The target was the PpiC domain of the chaperone SurA from Methylobacillus flagellatus.

Target sequence: QDEFEVAHILIRAPEESTPEELQKLKAKAEAALKELQSGADFAQVSAGYSDAPNALEGGILGWKASSQLPSLFVDALQALQPGQLSPVLRSPNGYHILKLLN

Starting antibody Fv, with heavy (H:) and light (L:) chains each numbered sequentially: VH: EVQLVQSGAEVKKPGESLKISCKGSGYTFTNHNIGWVRQMPGKGLEWMGIINPKDSLIRYSPSFQGQVTISADKSITTAYLQWSSLKASDTAMYYCARQDTDLGTSAYLLWGQGTLVTVSS VL: DIVMTQTPLSSPVTLGQPASISCRSSQSLSSKLYPGGLSWLQQRPGQPPRLLIYEDSKRFSGVPDRFSGSGAGTDFTLKISRVEAEDVGVYYCMQLFALPFTFGGGTKVEIK

This is the structural model for those sequences.
Amino acid sequence: QDEFEVAHILIRAPEESTPEELQKLKAKAEAALKELQSGADFAQVSAGYSDAPNALEGGILGWKASSQLPSLFVDALQALQPGQLSPVLRSPNGYHILKLLN
Amino acid sequence: EVQLVQSGAEVKKPGESLKISCKGSGYTFTNHNIGWVRQMPGKGLEWMGIINPKDSLIRYSPSFQGQVTISADKSITTAYLQWSSLKASDTAMYYCARQDTDLGTSAYLLWGQGTLVTVSS
Amino acid sequence: DIVMTQTPLSSPVTLGQPASISCRSSQSLSSKLYPGGLSWLQQRPGQPPRLLIYEDSKRFSGVPDRFSGSGAGTDFTLKISRVEAEDVGVYYCMQLFALPFTFGGGTKVEIK
């Protein structure tokens, strides 16, 4: 699949985070994912949890080509069907949750 | 004309409640988020939080979480900033600003004129 | 929170001469997903802030071309090529890359 319609939640981790701080941020990301898996609206969870600039816009990224996404995201999205959520993903800037919209 | 017009200056005592307003006009109010910014006397700008008027979803700065309430009434195109119990340290100029998503960016293009809040005994 | 550090704190400038203001962020404001998260604001004495530059370097409509923004990543610069009397005020950088959004501490430009 060459393009994905994607929504995104970021729990940002500063570069200088301690292991204890990272564990708290991971727990926050897992709490967000648990709410989503329980049926919570993605836009509401985004507004409450996400540090991304589109947090109050439902975390919507729109249609993205594979080349416009980090490879970590492409790998996760390729394992999903529309409507499904990624697990919590880790990158240097924090923890991520993706939803494949189409 | 596209503008944000804020309510007038307020002089209050500690412990009193206050709700100040920011009325948007000349544009589709529900298409843009409204942010609130504090400027203490002689100090810089501090971001307080943001509301999406379409669905009333809110994000507060951690420094202001639990200290103020942000709300909006889209039927009268107005955003609000509210204190249940004012403190002397709340003395400041308060600005509302529109987050402009039509530019394809998160930018604060349009600013209200400010509301001076003075809290003293 | 992303810390925005501005230098200098004060920039007294001879009328007609250039001014340069630096803003440094505690982390990169660039990514594939969210490019261009830096804005510059001007606050003239007694006035609300107004937008000068958005997306790192784009001049907002109606802003004179003597104002320019440059930089990427963690280092950003606002330049005024020829300072005029109306340019007196405080200039702020603001990051809109990640919540909570944050401002630099401000740089006062004044005529000496």
């Amino acid at each position: 699949q060459d393009e994905f319609e994607v929504a995104h939640i970021l729990i940002r981790a500063p570069e200088e985070s301690t292991p204890e701080e990272l564990q708290k941020l991971k727990a926050k990301a897992e709490a967000a994912l648990k709410e989503l898996q329980s049926g919570a609206d993605f836009a509401q969870v985004s507004a409450g949890y996400s540090d991304a600039p589109n947090a109050l816009e439902g975390g919507i990224l729109g249609w993205k080509a594979s080349s416009q996404l980090p490879s970590l995201f492409v790998d996760a999205l390729q394992a999903l069907q529309p409507g499904q959520l990624s697990p919590v993903l880790r990158s240097p800037n924090g923890y991520h949750i993706l939803k494949l919209l189409n | 004309e596209v503008q944000l017009v804020q309510s007038g200056a307020e002089v209050k005592k500690p412990g009193e409640s206050l709700k100040i307003s920011c009325k948007g006009s000349g544009y589709t109010f529900t298409n843009h988020n409204i942010g609130w910014v504090r400027q203490m006397p002689g100090k810089g700008l501090e971001w307080m939080g943001i509301i999406n008027p379409k669905d009333s979803l809110i994000r507060y700065s951690p420094s202001f979480q639990g200290q103020v309430t942000i709300s909006a009434d889209k039927s009268i195109t107005t955003a609000y900033l509210q204190w249940s119990s004012l403190k002397a340290s709340d003395t400041a100029m308060y600005y509302c600003a529109r987050q402009d998503t039509d530019l394809g960016t998160s930018a604060y293009l349009l600013w209200g004129q400010g509301t001076l809040v003075t809290v003293s005994s | 929170d992303i810390v925005m550090t501005q230098t200098p704190l004060s920039s007294p400038v001879t009328l007609g001469q250039p001014a340069s203001i630096s803003c440094r962020s505690s982390q990169s404001l660039s990514s594939k997903l969210y490019p261009g998260g830096l804005s510059w604001l001007q606050q003239r004495p007694g006035q609300p802030p107004r937008l000068l530059i958005y997306e790192d370097s784009k001049r907002f409509s109606g802003v004179p071309d003597r104002f320019s923004g440059s930089g990427a990543g963690t280092d950003f610069t606002l330049k005024i090529s020829r300072v005029e009397a109306e340019d007196v005020g405080v200039y702020y950088c603001m990051q809109l890359f990640a919540l909570p959004f944050t401002f630099g501490g401000g740089t006062k430009v004044e005529i000496k």

All structures and binding effects here were computed, and none was measured.

## Design 1: H:52 and L:32

H:Asn52Met with L:Lys32Asp left predicted affinity about where it started. The methionine still lay against target Leu56 but lost the hydrogen bond to its backbone. The aspartate gave up the lysine's backbone bond to Ser67 and its contact with Leu69 (unprefixed residues are always the target's). New hydrogen bonds elsewhere may have compensated, and the starting design remained the current lead.

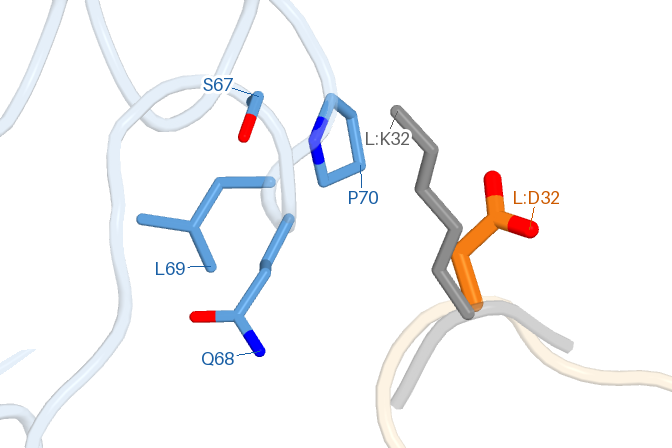
L:Lys32Asp near Ser67, Gln68 and Leu69, with the old side chain gray, the new one orange and target residues blue. Each close-up shows one of several predicted models, with close polar atoms joined by dashes; the text follows the consensus of the predictions, so the two can differ.

## Design 2: H:51

The H:Ile51Met variant was predicted to perform on par with the current lead. Both side chains only grazed Leu56, suggesting that this position contributed little directly.

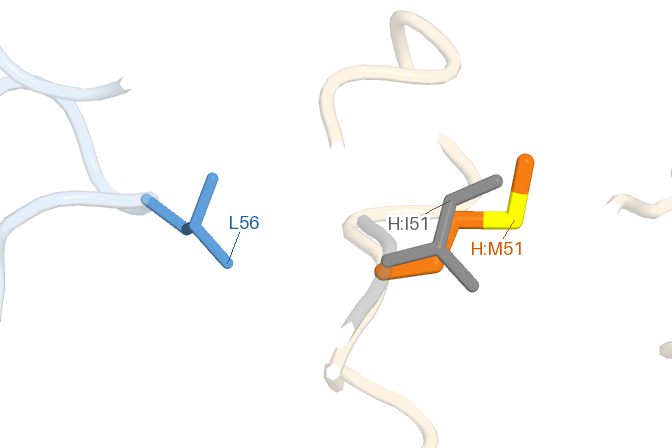
H:Ile51Met beside Leu56.

## Design 3: L:34 and L:101

Pairing L:Tyr34Leu with L:Phe101Lys was highly unfavorable for predicted binding. The tyrosine had hydrogen-bonded to His8 and Asn54 and nestled against Ala52, Pro53 and Leu61, while the phenylalanine had covered Pro53. Removing both rings around that proline may have been too much, but the variant could not be placed reliably, so its contacts were unknown.

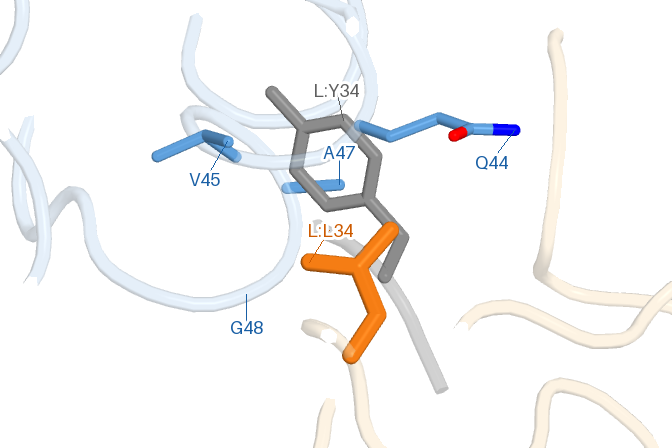
L:Tyr34Leu near Gln44, Val45, Ala47 and Gly48, with the old binder overlaid on the new pose.

## Design 4: L:34

L:Tyr34Gln alone had essentially no effect on modelled binding. Of the tyrosine's contacts, glutamine kept only Pro53, although the light chain gained others at Arg12, Ala13 and Pro70. The tyrosine was apparently more replaceable than its network suggested.

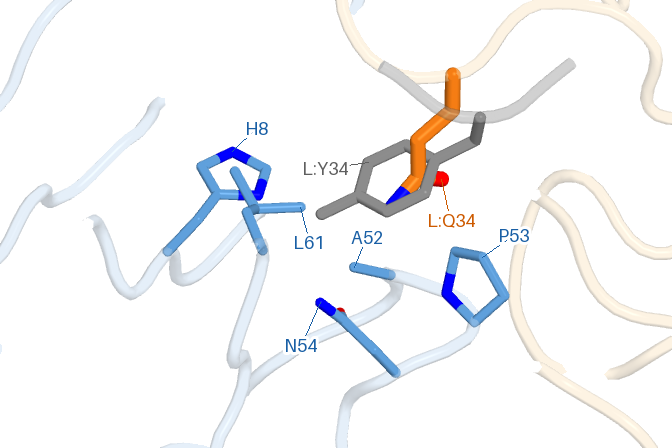
L:Tyr34Gln with His8, Pro53 and Asn54.

## Design 5: H:57

H:Leu57Phe brought a gain in predicted affinity and became the current lead. In CDR-H2, the leucine had rested on Gln44 and Ala47 of a target helix. Phenylalanine kept both and also reached Leu56, so the larger ring probably covered this nonpolar patch better. H:Asn33 also gained a hydrogen bond to Glu57.

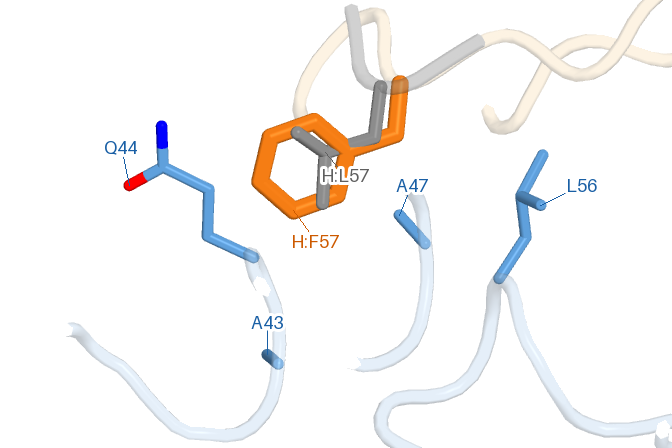
H:Leu57Phe with Ala43, Gln44, Ala47 and Leu56.

## Design 6: H:33 and H:57

H:Asn33Phe with H:Phe57Leu greatly weakened predicted affinity. In CDR-H1, the new ring lay against Leu56 and Glu57 but could not replace the asparagine's hydrogen bond to that glutamate. The leucine no longer reached Gln44. Putting a nonpolar ring beside a carboxylate plausibly added to the cost of undoing the previous gain.

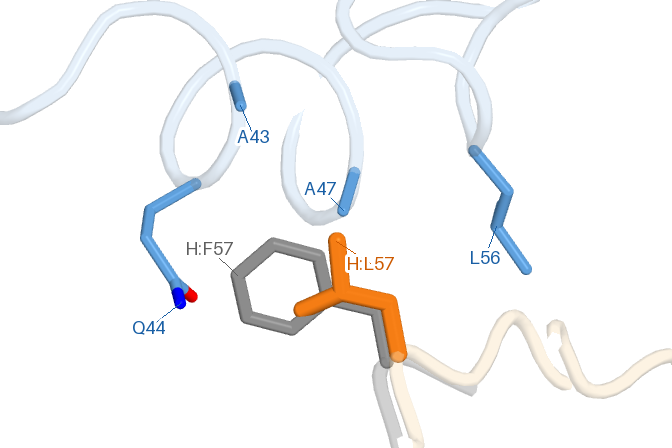
H:Phe57Leu with Gln44, Ala47 and Leu56.

## Design 7: L:34 and L:101

The variant carrying L:Tyr34Phe and L:Phe101Tyr was predicted to perform worse than the current lead. L:Phe34 preserved the packing but lost the bonds to His8 and Asn54, while L:Tyr101 traded packing against Pro53 for a bond to its backbone. Since glutamine had shed the same L:34 bonds harmlessly, suspicion fell on L:Tyr101, though it was not tested alone.

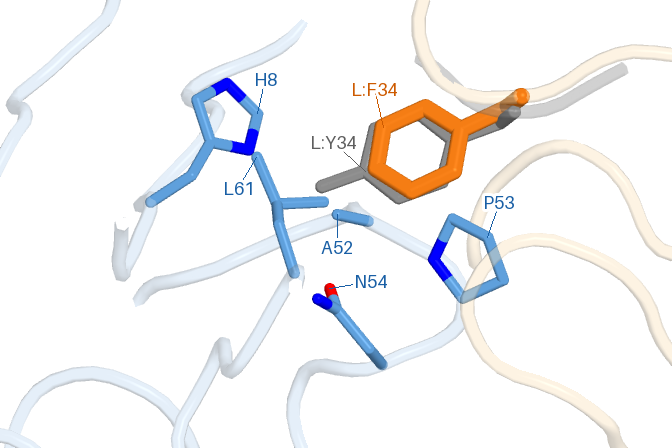
L:Tyr34Phe with His8, Asn54 and Leu61.

## Design 8: H:59 and H:103

Combining H:Arg59Tyr with H:Leu103Ile was very unfavorable for computed binding. The arginine had donated hydrogen bonds to the backbone of Ala47 and Ser50, an arrangement tyrosine could hardly reproduce, whereas the leucine had only brushed Leu61 and Gly62. Losing the arginine seemed the likelier cause, but no dependable pose emerged to support this.

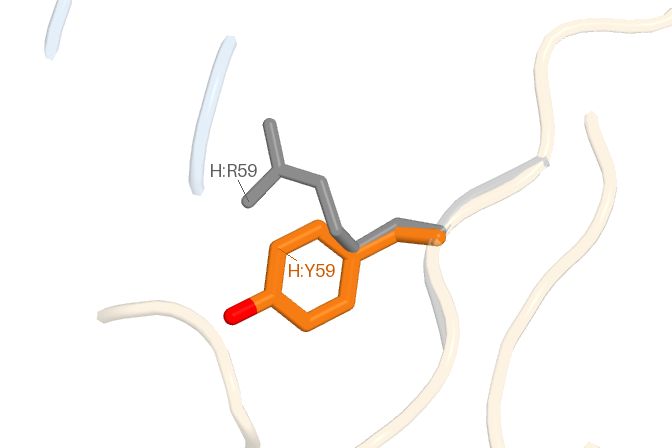
H:Arg59Tyr, with the old binder overlaid on the new pose and no target residue near enough to draw.

## Design 9: H:101 and L:34

H:Thr101Arg with L:Tyr34Val had no clear effect on predicted binding. In CDR-H3, the arginine replaced a hydrogen bond to Glu57 with a salt bridge, while the small valine in CDR-L1 retained only Pro53. A gain may have offset a loss, or both changes may have been neutral.

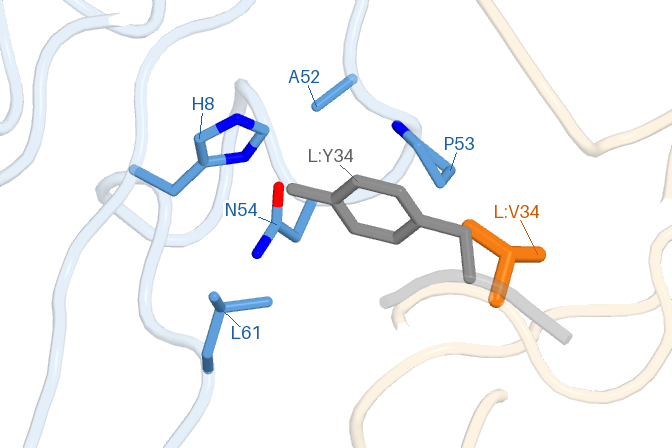
L:Tyr34Val with His8, Pro53 and Asn54.

## Design 10: H:57 and L:96

H:Phe57Leu with L:Leu96Asn produced a loss in predicted affinity. The leucine held Ala47 but let go of Gln44 and Leu56, while L:96 merely skimmed Pro53 before and after. The missing ring offered the simplest explanation.

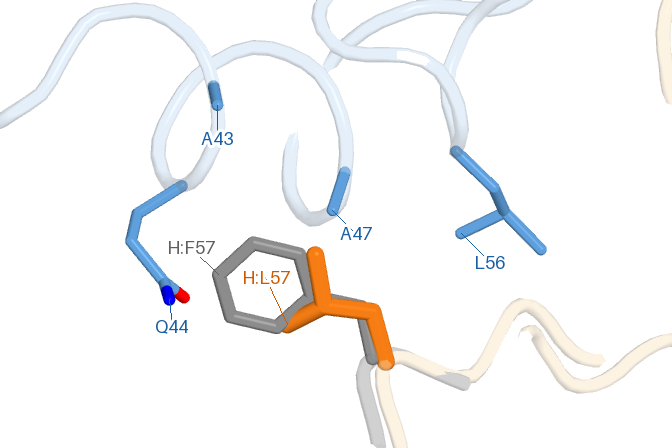
H:Phe57Leu beside Gln44, Ala47 and Leu56.

## Design 11: H:55 and L:97

H:Asp55Asn with L:Phe97Tyr improved predicted affinity, and both passed into the current lead. In CDR-L3, the phenylalanine had scarcely met Pro53, whereas tyrosine hydrogen-bonded to Asn93. H:55 went from no stable contact to a light touch on Leu56 and shed a negative charge. Either the added hydroxyl or the neutral amide could have helped.

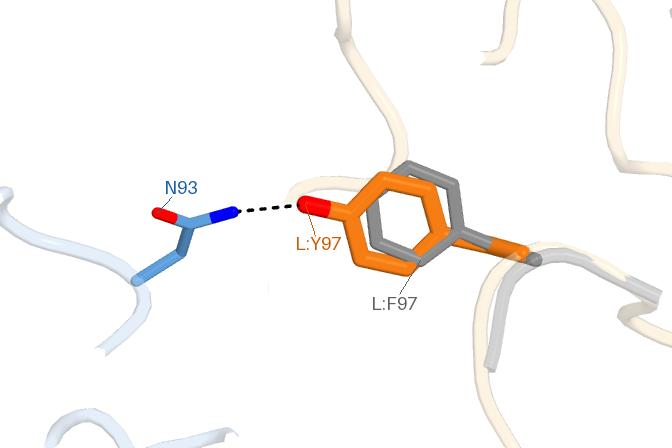
L:Phe97Tyr beside Asn93.

## Design 12: H:106 and L:99

The variant with H:Ser106Pro and L:Leu99Tyr was predicted to roughly match the current lead. Proline met Pro53, where serine had made no lasting contact. Tyrosine kept the leucine's packing and main-chain bond with Asp51 and spread over Ala52, Pro53 and Ala55. However, H:Phe57 slipped off Leu56, perhaps cancelling any benefit, and the pair was not kept.

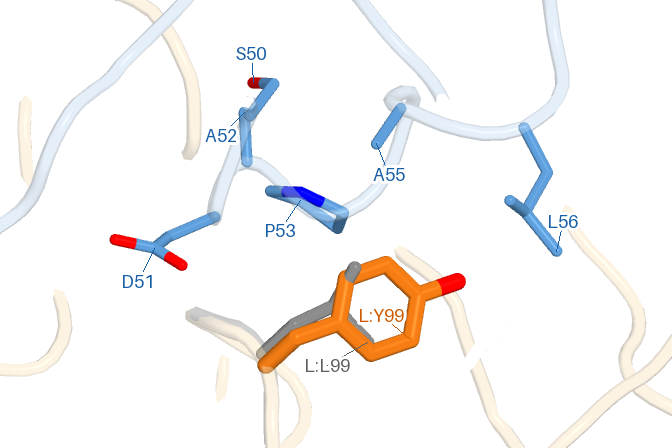
L:Leu99Tyr with Asp51, Ala52, Pro53 and Ala55.

## Design 13: H:33 and H:52

H:Asn33Tyr together with H:Asn52Trp was strongly unfavorable for modelled binding. The asparagines had hydrogen-bonded to Glu57 and the Leu56 backbone, respectively. Two bulky rings probably could not fit there, though the new pose was too uncertain to tell.

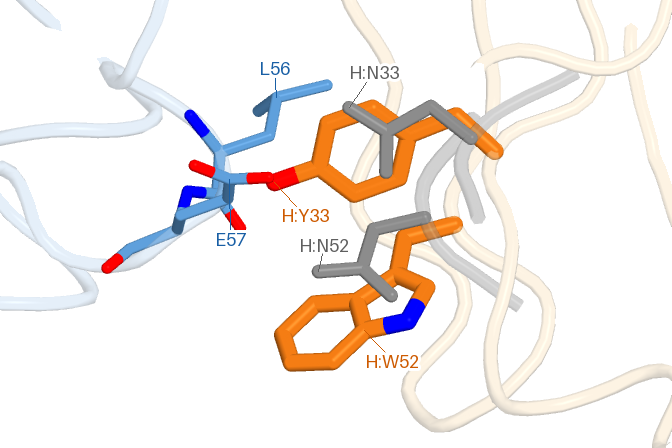
H:Asn33Tyr and H:Asn52Trp with Leu56 and Glu57.

## Design 14: H:57 and L:97

The reversions H:Phe57Leu and L:Tyr97Phe worked against predicted binding. Leucine again kept only Ala47, and without its hydroxyl L:97 lost the bond to Asn93. This fitted the earlier gains at both positions without separating their contributions.

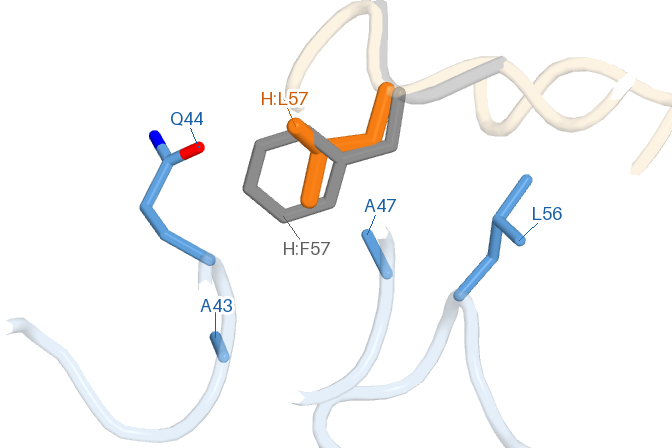
H:Phe57Leu near Gln44, Ala47 and Leu56.

## Design 15: L:33 and L:99

L:Leu33Ile with L:Leu99Tyr gave a slight gain in predicted affinity and became the current lead. Isoleucine kept Leu61 and Phe73, exchanged His8 and Pro70 for Leu69, and bonded to Lys64 through its own backbone. Tyrosine again extended from Asp51 across Ala52, Pro53 and Ala55, while L:Phe101 left Pro53. As the tyrosine had brought no net gain with another partner, the benefit may have depended on the combination.

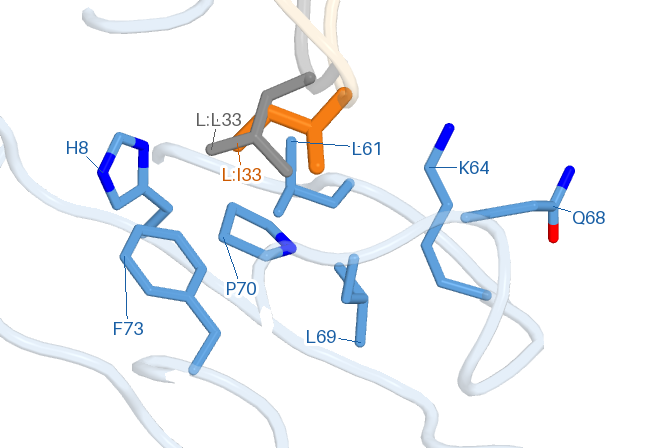
L:Leu33Ile with Leu61, Lys64, Leu69 and Phe73.

## Design 16: L:32 and L:99

L:Lys32Leu with L:Tyr99Trp sharply weakened predicted affinity. The lysine had bonded to the backbone of Ser67 and Leu69, whereas leucine only grazed Gln68 and Pro70. Tryptophan kept the tyrosine's contacts and added a bond to the Ala52 backbone, but CDR-H2 lost interactions with Ala47 and Leu56. Because the first design had tolerated losing the lysine, this wider disturbance may have mattered.

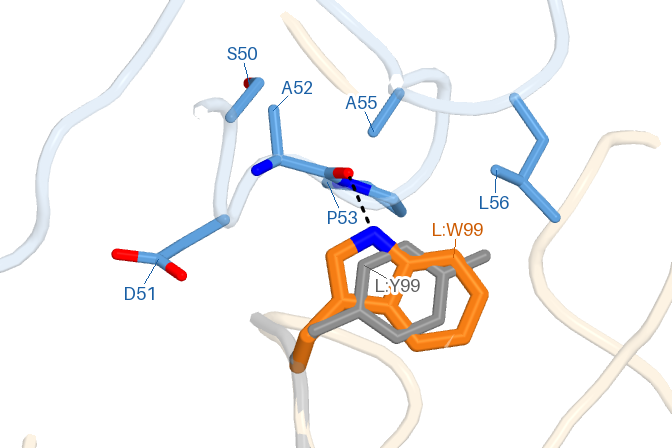
L:Tyr99Trp with Asp51, Ala52, Pro53 and Ala55.

## Design 17: L:34 and L:99

The variant with L:Tyr34Phe and L:Tyr99Phe was predicted to perform about as well as the current lead and did not replace it. L:34 kept its packing without the bonds to His8 and Asn54. L:99 lost Pro53, which L:Phe101 picked up. L:Lys32 also lost its backbone bonds, so neither these nor the two hydroxyls appeared essential.

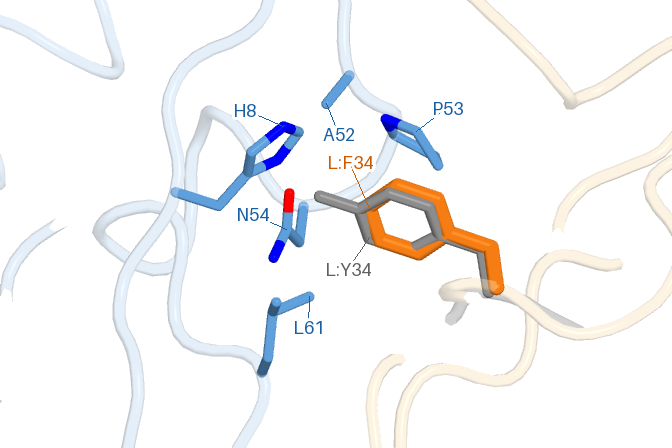
L:Tyr34Phe beside His8, Pro53 and Asn54.

## The overall lead

Design 15 ranked highest, with predicted binding far better than the start. It carried H:Asp55Asn, H:Leu57Phe, L:Leu33Ile, L:Phe97Tyr and L:Leu99Tyr, and its interface was modelled with confidence.

Final sequence: VH: EVQLVQSGAEVKKPGESLKISCKGSGYTFTNHNIGWVRQMPGKGLEWMGIINPKNSFIRYSPSFQGQVTISADKSITTAYLQWSSLKASDTAMYYCARQDTDLGTSAYLLWGQGTLVTVSS VL: DIVMTQTPLSSPVTLGQPASISCRSSQSLSSKIYPGGLSWLQQRPGQPPRLLIYEDSKRFSGVPDRFSGSGAGTDFTLKISRVEAEDVGVYYCMQLYAYPFTFGGGTKVEIK

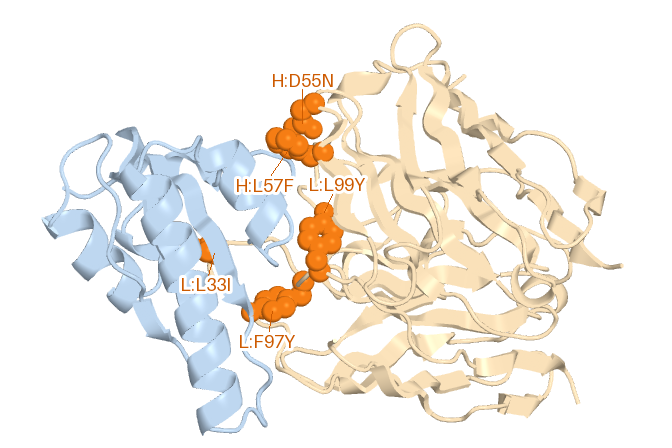
The final complex, with the target pale blue, the binder pale orange and side chains that differ from the start as orange spheres.

## What the predictions favored

The clearest preference was for phenylalanine over leucine at H:57, spanning Ala43, Gln44, Ala47 and Leu56. Around it, the predictions favored hydrogen-bond donors: asparagine at H:33 for Glu57, asparagines at H:52 and H:55 for the Leu56 backbone, and arginine at H:59 for the Ala47 and Ser50 backbone and a salt bridge with Asp51.

On the light chain, they favored tyrosine at L:97 for Asn93, a branched hydrophobe at L:33 against Leu61, Leu69 and Phe73, and tyrosine or phenylalanine at L:99 over Asp51, Ala52 and Ala55. These preferences came from paired changes and were less certain. L:34, despite its many contacts, accepted several side chains.

The predictions argued against bulky rings in place of the polar residues at H:33, H:52 and H:59, against lysine or tyrosine in place of L:Phe101, and against combining L:Leu32 with L:Trp99, although none of these changes was tested alone.